A histidine, with a ring that can both pack and hydrogen-bond, sits on a β-strand of the target, 30S ribosomal protein S6 from Fungi incertae sedis. The sheet around it mixes hydrophobic and charged side chains, and a 65-residue minibinder is modelled against that surface. All structures and binding changes here are computational predictions, not laboratory observations.

Target sequence: MPFYELVCIARSHLVESNLKDLIRTSATQVLHRGGVVRGFDNWGDKQLPHRVKRHQQYHTNGHYWMMHFDANPLIVQDLSKKLLVDSRVLRHTFVKLGDKLDTVVARPDKSL

Starting binder: QNPGEEKITSEEEKAMAIEVYRKFQKALMENRTLELSPEELEIFRRMFMKILMFSEEVVKKYLSQ

Predicted starting complex, target first:
Amino acid sequence: MPFYELVCIARSHLVESNLKDLIRTSATQVLHRGGVVRGFDNWGDKQLPHRVKRHQQYHTNGHYWMMHFDANPLIVQDLSKKLLVDSRVLRHTFVKLGDKLDTVVARPDKSL
Amino acid sequence: QNPGEEKITSEEEKAMAIEVYRKFQKALMENRTLELSPEELEIFRRMFMKILMFSEEVVKKYLSQ
């Protein structure tokens, strides 16, 4: 079962409960279909390298969060479709990290 | 790995970093799954915040130092 990293940029200034709901529903999409969630990282509100247009509005900041998970590619496609229509999500992408369950996730280098 | 030398010169690493940057940004803008080679994944992890947070011009400047 392939191993993925979701990188998701949510709107700034979401109420904390709304952000938790976005994260929870994303994880639930994976878990209910037989996937495995390995963990989350919350990077907080960041200035974007380029302003992002979403629903006719420009955003200069976004809330970065990540989810590490194992899932069938069809689950990833369905999750992507749900994130595309979610008004709380500015941008998202999936990074395929491997095809094996024994893949260890190394912490990304945060130095600038 | 088959070749007797897996050495990537600093110029080769810089070129790969820019290519990984472009691949990631394109995937993000298109909401597509990004697939990277093992070498590209190592660069992605090392450059993660720079790839996410900086423009291509700033990343190129950083790499030229």
């Amino acid at each position: 079962m392939p191993f993925y990293e979701l990188v998701c940029i949510a709107r700034s200034h979401l109420v904390e409960s709304n952000l938790k709901d976005l994260i929870r529903t994303s994880a639930t999409q994976v878990l209910h279909r037989g996937g495995v969630v390995r963990g989350f990282d919350n990077w907080g509100d960041k200035q974007l390298p380029h302003r992002v247009k979403r629903h006719q509005q420009y955003h200069t900041n976004g809330h970065y969060w990540m989810m590490h998970f194992d899932a069938n590619p069809l689950i990833v496609q369905d999750l992507s479709k749900k994130l595309l229509v979610d008004s709380r999500v500015l941008r998202h992408t999936f990074v395929k990290l491997g095809d094996k369950l024994d893949t260890v996730v190394a912490r990304p280098d945060k130095s600038l | 790995q088959n070749p007797g030398e897996e050495k990537i010169t600093s110029e080769e690493e810089k070129a790969m970093a820019i290519e990984v940057y472009r691949k990631f940004q394109k995937a993000l803008m298109e909401n597509r799954t990004l697939e990277l080679s093992p070498e590209e994944l190592e660069i992605f992890r090392r450059m993660f915040m720079k790839i996410l947070m900086f423009s291509e011009e700033v990343v190129k400047k950083y790499l030229s130092q």

In the starting model, the binder's first helix rests on the target's Val7 and Arg91 through Thr93, a stretch that includes the histidine, His92. The following loop hydrogen-bonds along that strand. The second helix covers the target's Val95 and Leu97, and the third reaches Trp43, Lys46 and Tyr64. Each candidate makes one mutation in the best design so far, initially this starting binder.

Problem: The binder's loop residue Leu34 lies against the target's Val95 and makes backbone hydrogen bonds with Phe94 and Lys96. What does Leu34→Arg do?

Solution: The mutation is predicted to be deleterious. No reliable bound structure emerges, but a long, charged side chain may sacrifice hydrophobic contact that the starting design depends on.

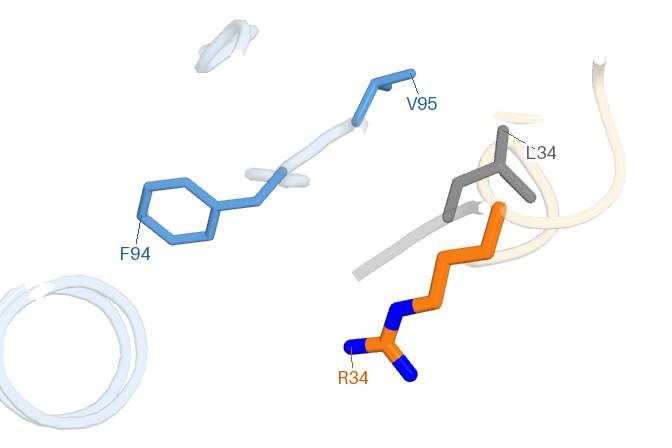
Leu34→Arg, with the old side chain in gray, the new one in orange, and the target's Phe94 and Val95 in blue. Each close-up shows one of several predicted models, with close polar atoms joined by dashes; the text counts only contacts that most of the models share.

Problem: Ser55, in a binder loop, only grazes the target's Pro49. How does Ser55→Met fare?

Solution: This candidate is a poorer predicted binder, and its placement is uncertain. So faint an original contact does little to explain the loss.

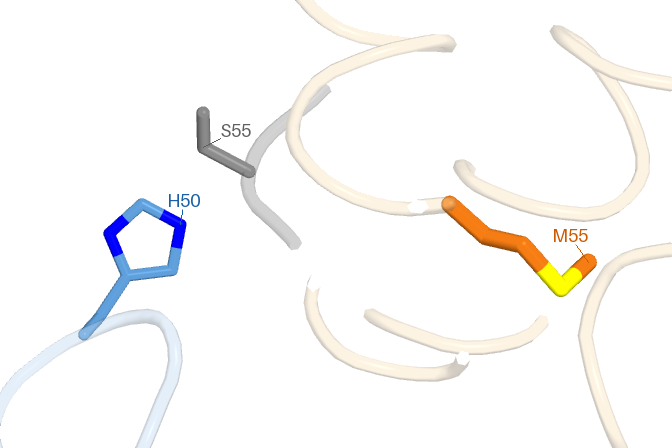
Ser55→Met, laid onto the earlier design's pose, beside the target's His50.

Problem: Leu41, on the binder's second helix, rests against the target's Leu97. What follows from Leu41→Ile?

Solution: The change is predicted to be neutral, and leucine stays. The model cannot place this candidate with confidence, though isoleucine plausibly supplies similar hydrophobic bulk.

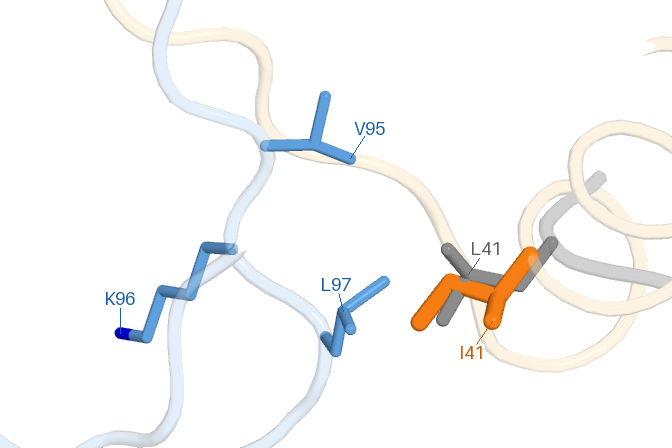
Leu41→Ile with the target's Val95, Lys96 and Leu97.

Problem: Met53, on the binder's third helix, leans on the target's Lys46 and Tyr64. What is the effect of Met53→Asp?

Solution: The result is a predicted loss, with no dependable structure. Aspartate could in principle pair with lysine, but it is probably too short and polar to replace methionine against the tyrosine ring and the lysine's hydrocarbon stem.

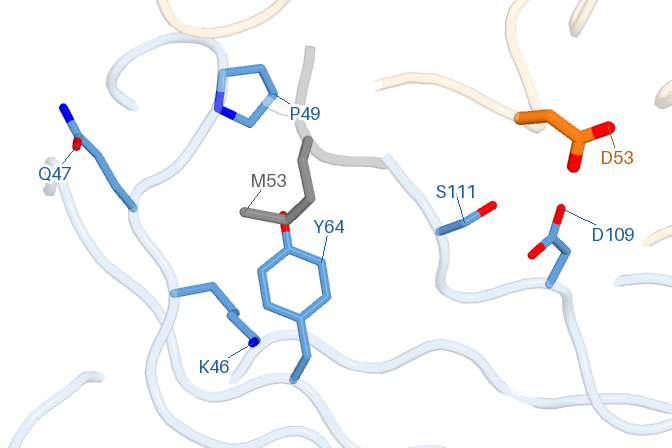
Met53→Asp, overlaid on the earlier pose, among target residues including Lys46, Pro49 and Tyr64.

Problem: The binder's Leu34 still touches the target's Val95, with backbone bonds to Phe94 and Lys96. How does Leu34→Glu compare?

Solution: It underperforms in silico, and its binding geometry is unresolved. Both charges have now cost something here, which suggests that lost leucine packing matters more than the sign of the charge, at least in the starting design.

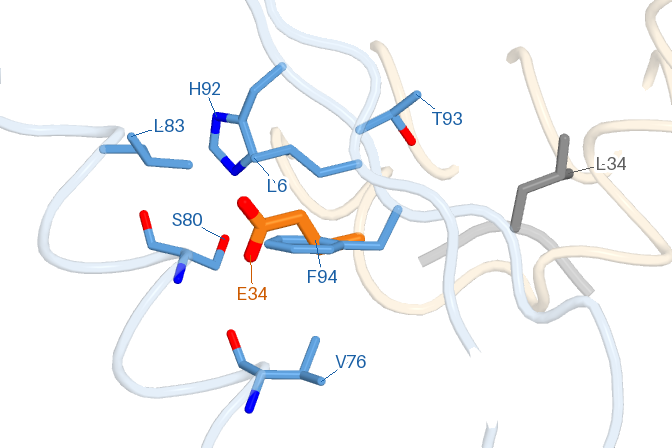
Leu34→Glu, placed on the earlier pose, with target residues including His92, Thr93 and Phe94.

Problem: Phe44, on the binder's second helix, sets its ring against the target's Val95. What happens with Phe44→Ile?

Solution: Predicted binding falls, and the model settles on no clear arrangement. Isoleucine is still hydrophobic, so the likely deficit is the reach and flat face of an aromatic ring.

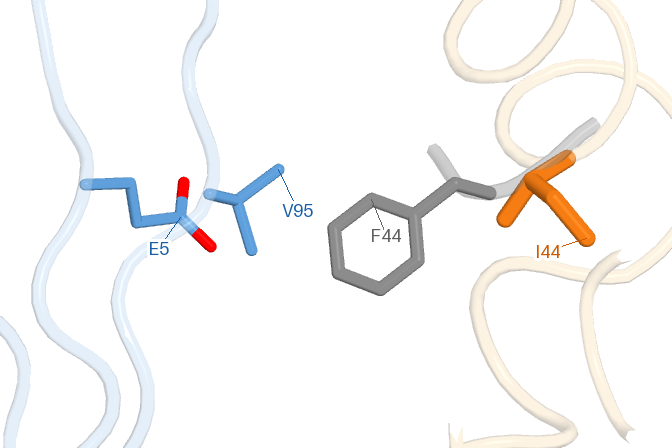
Phe44→Ile, superimposed on the earlier pose, near the target's Glu5 and Val95.

Problem: Leu28, on the binder's first helix, nestles against the target's Arg91, His92 and Thr93. Where does Leu28→Thr leave the design?

Solution: It becomes a poorer predicted binder. The new contacts are uncertain, but the smaller, more polar threonine probably cannot cover the same stretch of strand.

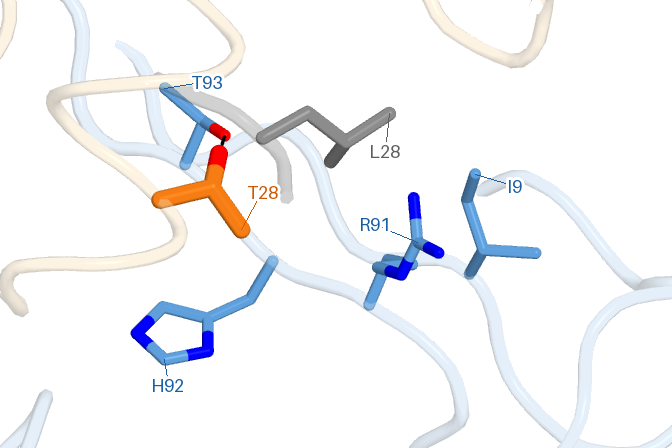
Leu28→Thr with the target's Ile9, Arg91, His92 and Thr93.

Problem: Next door in the binder, Ala27 lightly brushes the target's His92 and Thr93. What comes of Ala27→Asn?

Solution: This mutation is predicted to be deleterious and yields no trustworthy complex. Asparagine is larger than alanine and less suited to a helix, and either property could contribute.

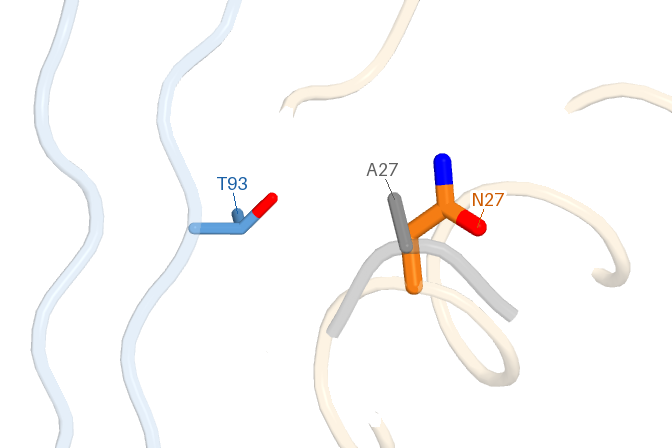
Ala27→Asn beside the target's Thr93.

Problem: At the same binder position, just within reach of the target's His92 and Thr93, what does Ala27→Leu do?

Solution: It also brings a predicted loss, again without a clear placement. Leucine is nonpolar and comfortable in helices, so what it shares with asparagine is extra size. Space here may simply be tight.

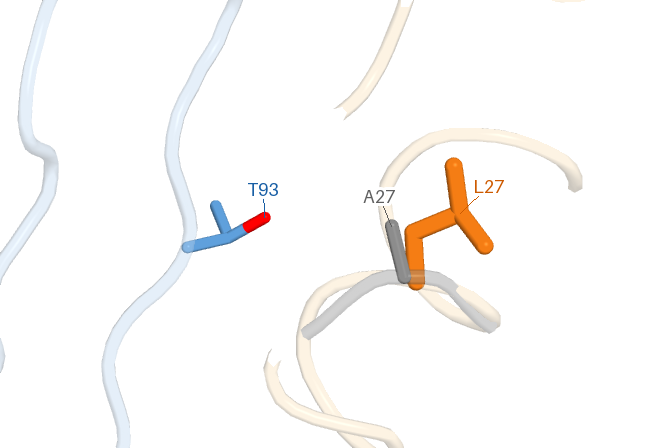
Ala27→Leu beside the target's Thr93.

Problem: Arg45, on the binder's second helix, makes glancing contact with the target's Leu97, Ala106 and Pro108. How does Arg45→Leu perform?

Solution: The candidate underperforms in silico and cannot be positioned reliably. Those light contacts do not explain why, although leucine lacks arginine's reach and hydrogen-bonding ability.

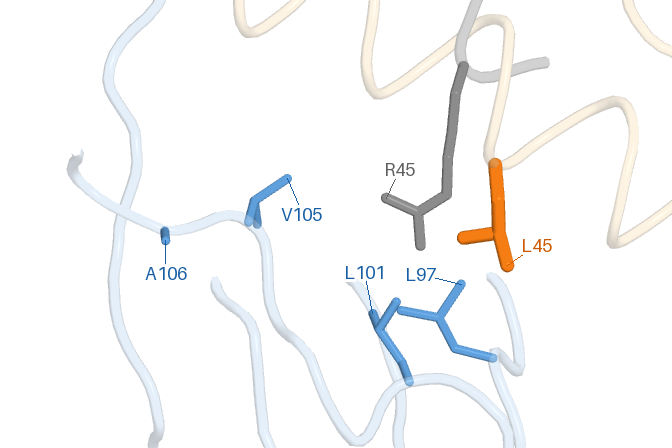
Arg45→Leu with the target's Leu97, Leu101, Val105 and Ala106.

Problem: The binder's Phe44 remains in contact with the target's Val95. What is the outcome of Phe44→Tyr?

Solution: It gives a large predicted gain, and this candidate becomes the best design so far. Tyr44 keeps the Val95 contact, adds one with the target's Leu97, and hydrogen-bonds to Glu5. Set beside the isoleucine result, this suggests that the ring provides the fit while the added hydroxyl finds a polar partner on the sheet.

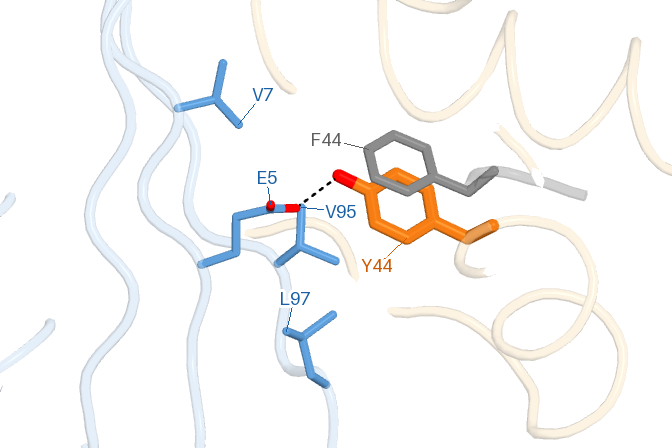
Phe44→Tyr with the target's Glu5, Val7, Val95 and Leu97.

Problem: Phe48, in the loop before the binder's third helix, has no consistent contact with the target. With Tyr44 in place, what does Phe48→Pro do?

Solution: The mutation is predicted to be beneficial and is carried forward. Pro48 makes no lasting contact either, so direct interactions do not account for the gain. Proline restricts the backbone and may help orient the next helix.

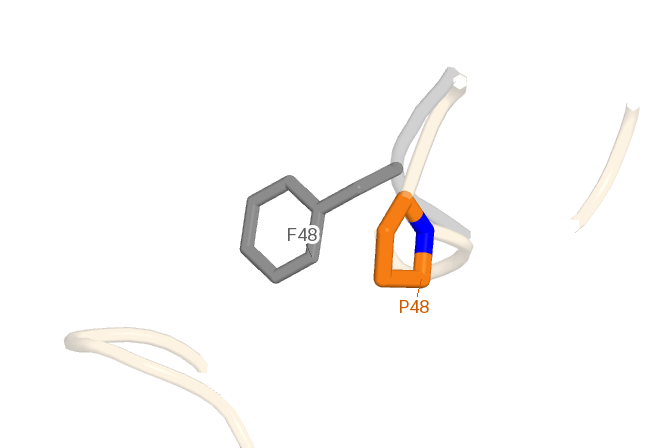
Phe48→Pro, with no target residue near enough to draw.

Problem: The binder's loop residue Arg32 hydrogen-bonds through its backbone to the target's Thr93. What about Arg32→Met?

Solution: Predicted binding is essentially unchanged, and arginine is kept. Met32 makes the same backbone bond, which probably explains why swapping the side chain matters so little.

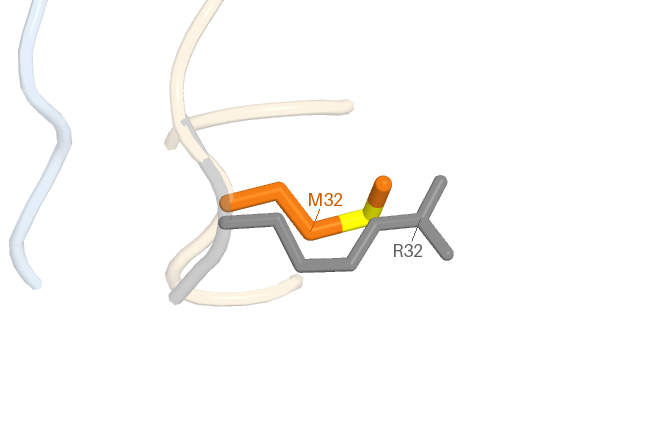
Arg32→Met, with no target residue within drawing range.

Problem: Asn31, in the same binder loop, sits against the target's Leu84, Arg91 and His92, hydrogen-bonding to both the backbone and side chain of the histidine. How does Asn31→Tyr fare?

Solution: The predicted loss is large, and no credible bound arrangement remains. Asparagine's compact amide can donate and accept hydrogen bonds at once. A bulky tyrosine probably cannot reproduce that geometry and may push the loop off the strand.

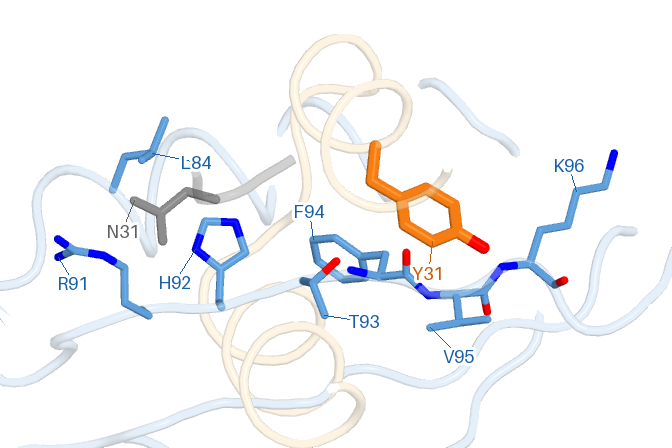
Asn31→Tyr, laid onto the earlier pose, with the target's Leu84 and Arg91 through Lys96.

Problem: Phe54, in the loop after the binder's third helix, just skims the target's Pro49. What results from Phe54→Gly?

Solution: This candidate is a better predicted binder, so Gly54 joins Tyr44 and Pro48 in the best design so far. Contact with Pro49 stays marginal and offers no explanation. Glycine may let the helix end in a more relaxed turn.

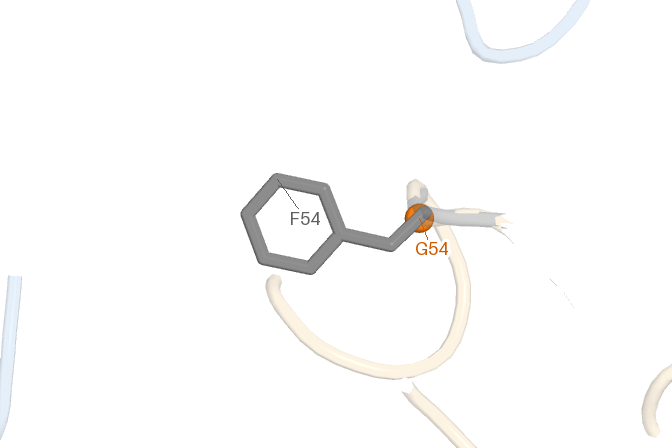
Phe54→Gly, with no target residue close enough to appear.

Problem: In this updated binder, Leu34 touches the target's Val95 and pairs backbone to backbone with Phe94. What does Leu34→Glu do in this setting?

Solution: Here it is predicted to be neutral, and leucine is retained. Glu34 keeps the Phe94 bond but loses the Val95 packing, while the backbones of the binder's Met49 and Lys50 gain hydrogen bonds to the target's Asp109. The same mutation was a predicted loss in the starting design, so these new bonds, or the mutations adopted since, may compensate.

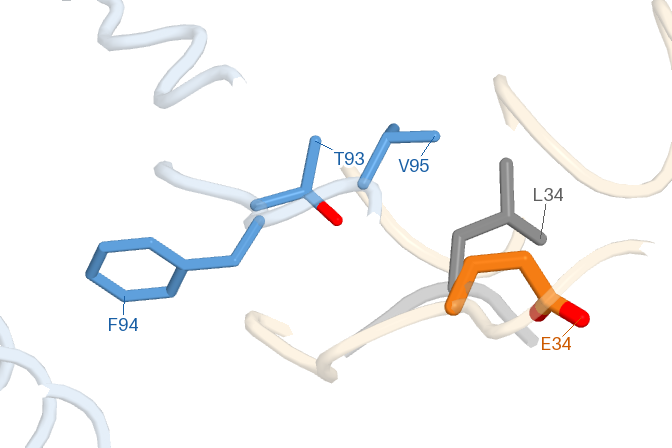
Leu34→Glu with the target's Thr93, Phe94 and Val95.

The best design overall combines Phe44→Tyr, Phe48→Pro and Phe54→Gly. It far outperforms the starting binder in silico, and its interface is modelled with confidence.

Final binder: QNPGEEKITSEEEKAMAIEVYRKFQKALMENRTLELSPEELEIYRRMPMKILMGSEEVVKKYLSQ

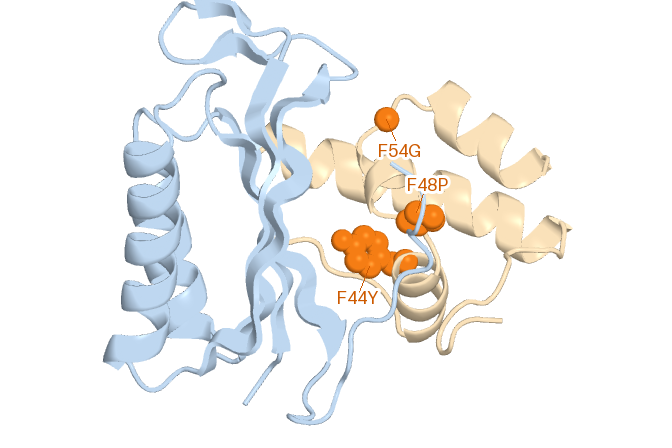
The whole final complex, with the target in pale blue, the binder in pale orange, and side chains that differ from the start as orange spheres.

For this target, the predictions favor hydrophobic coverage of the sheet, anchored by well-placed hydrogen bonds. The clearest preferences are for a compact asparagine at binder position 31, engaging the target's His92, and a tyrosine at 44, reaching Glu5 while lying on Val95 and Leu97. Between them, binder residues 32 and 34 hold the target strand through their backbones. Methionine is tolerated at 32, whereas leucine is the safer choice at 34, where glutamate is neutral only in the improved design.

Around these anchors, the modelled interface uses sizeable nonpolar side chains: the binder's Phe24 on the target's Val7, Leu28 on Ile9 and Arg91 through Thr93, Leu41 on Leu97, and Met49 and Met53 around Trp43. The predictions also favor keeping the binder's Ala27 small and retaining Arg45, which bonds to the backbone of the target's Leu97 in the final model. Proline at 48 and glycine at 54 are preferred over phenylalanine, possibly for the shape they give the binder's loops. The changes to avoid, by these predictions, are added bulk at 27, 31 or 55, short polar replacements at 28 or 53, and loss of the aromatic ring at 44.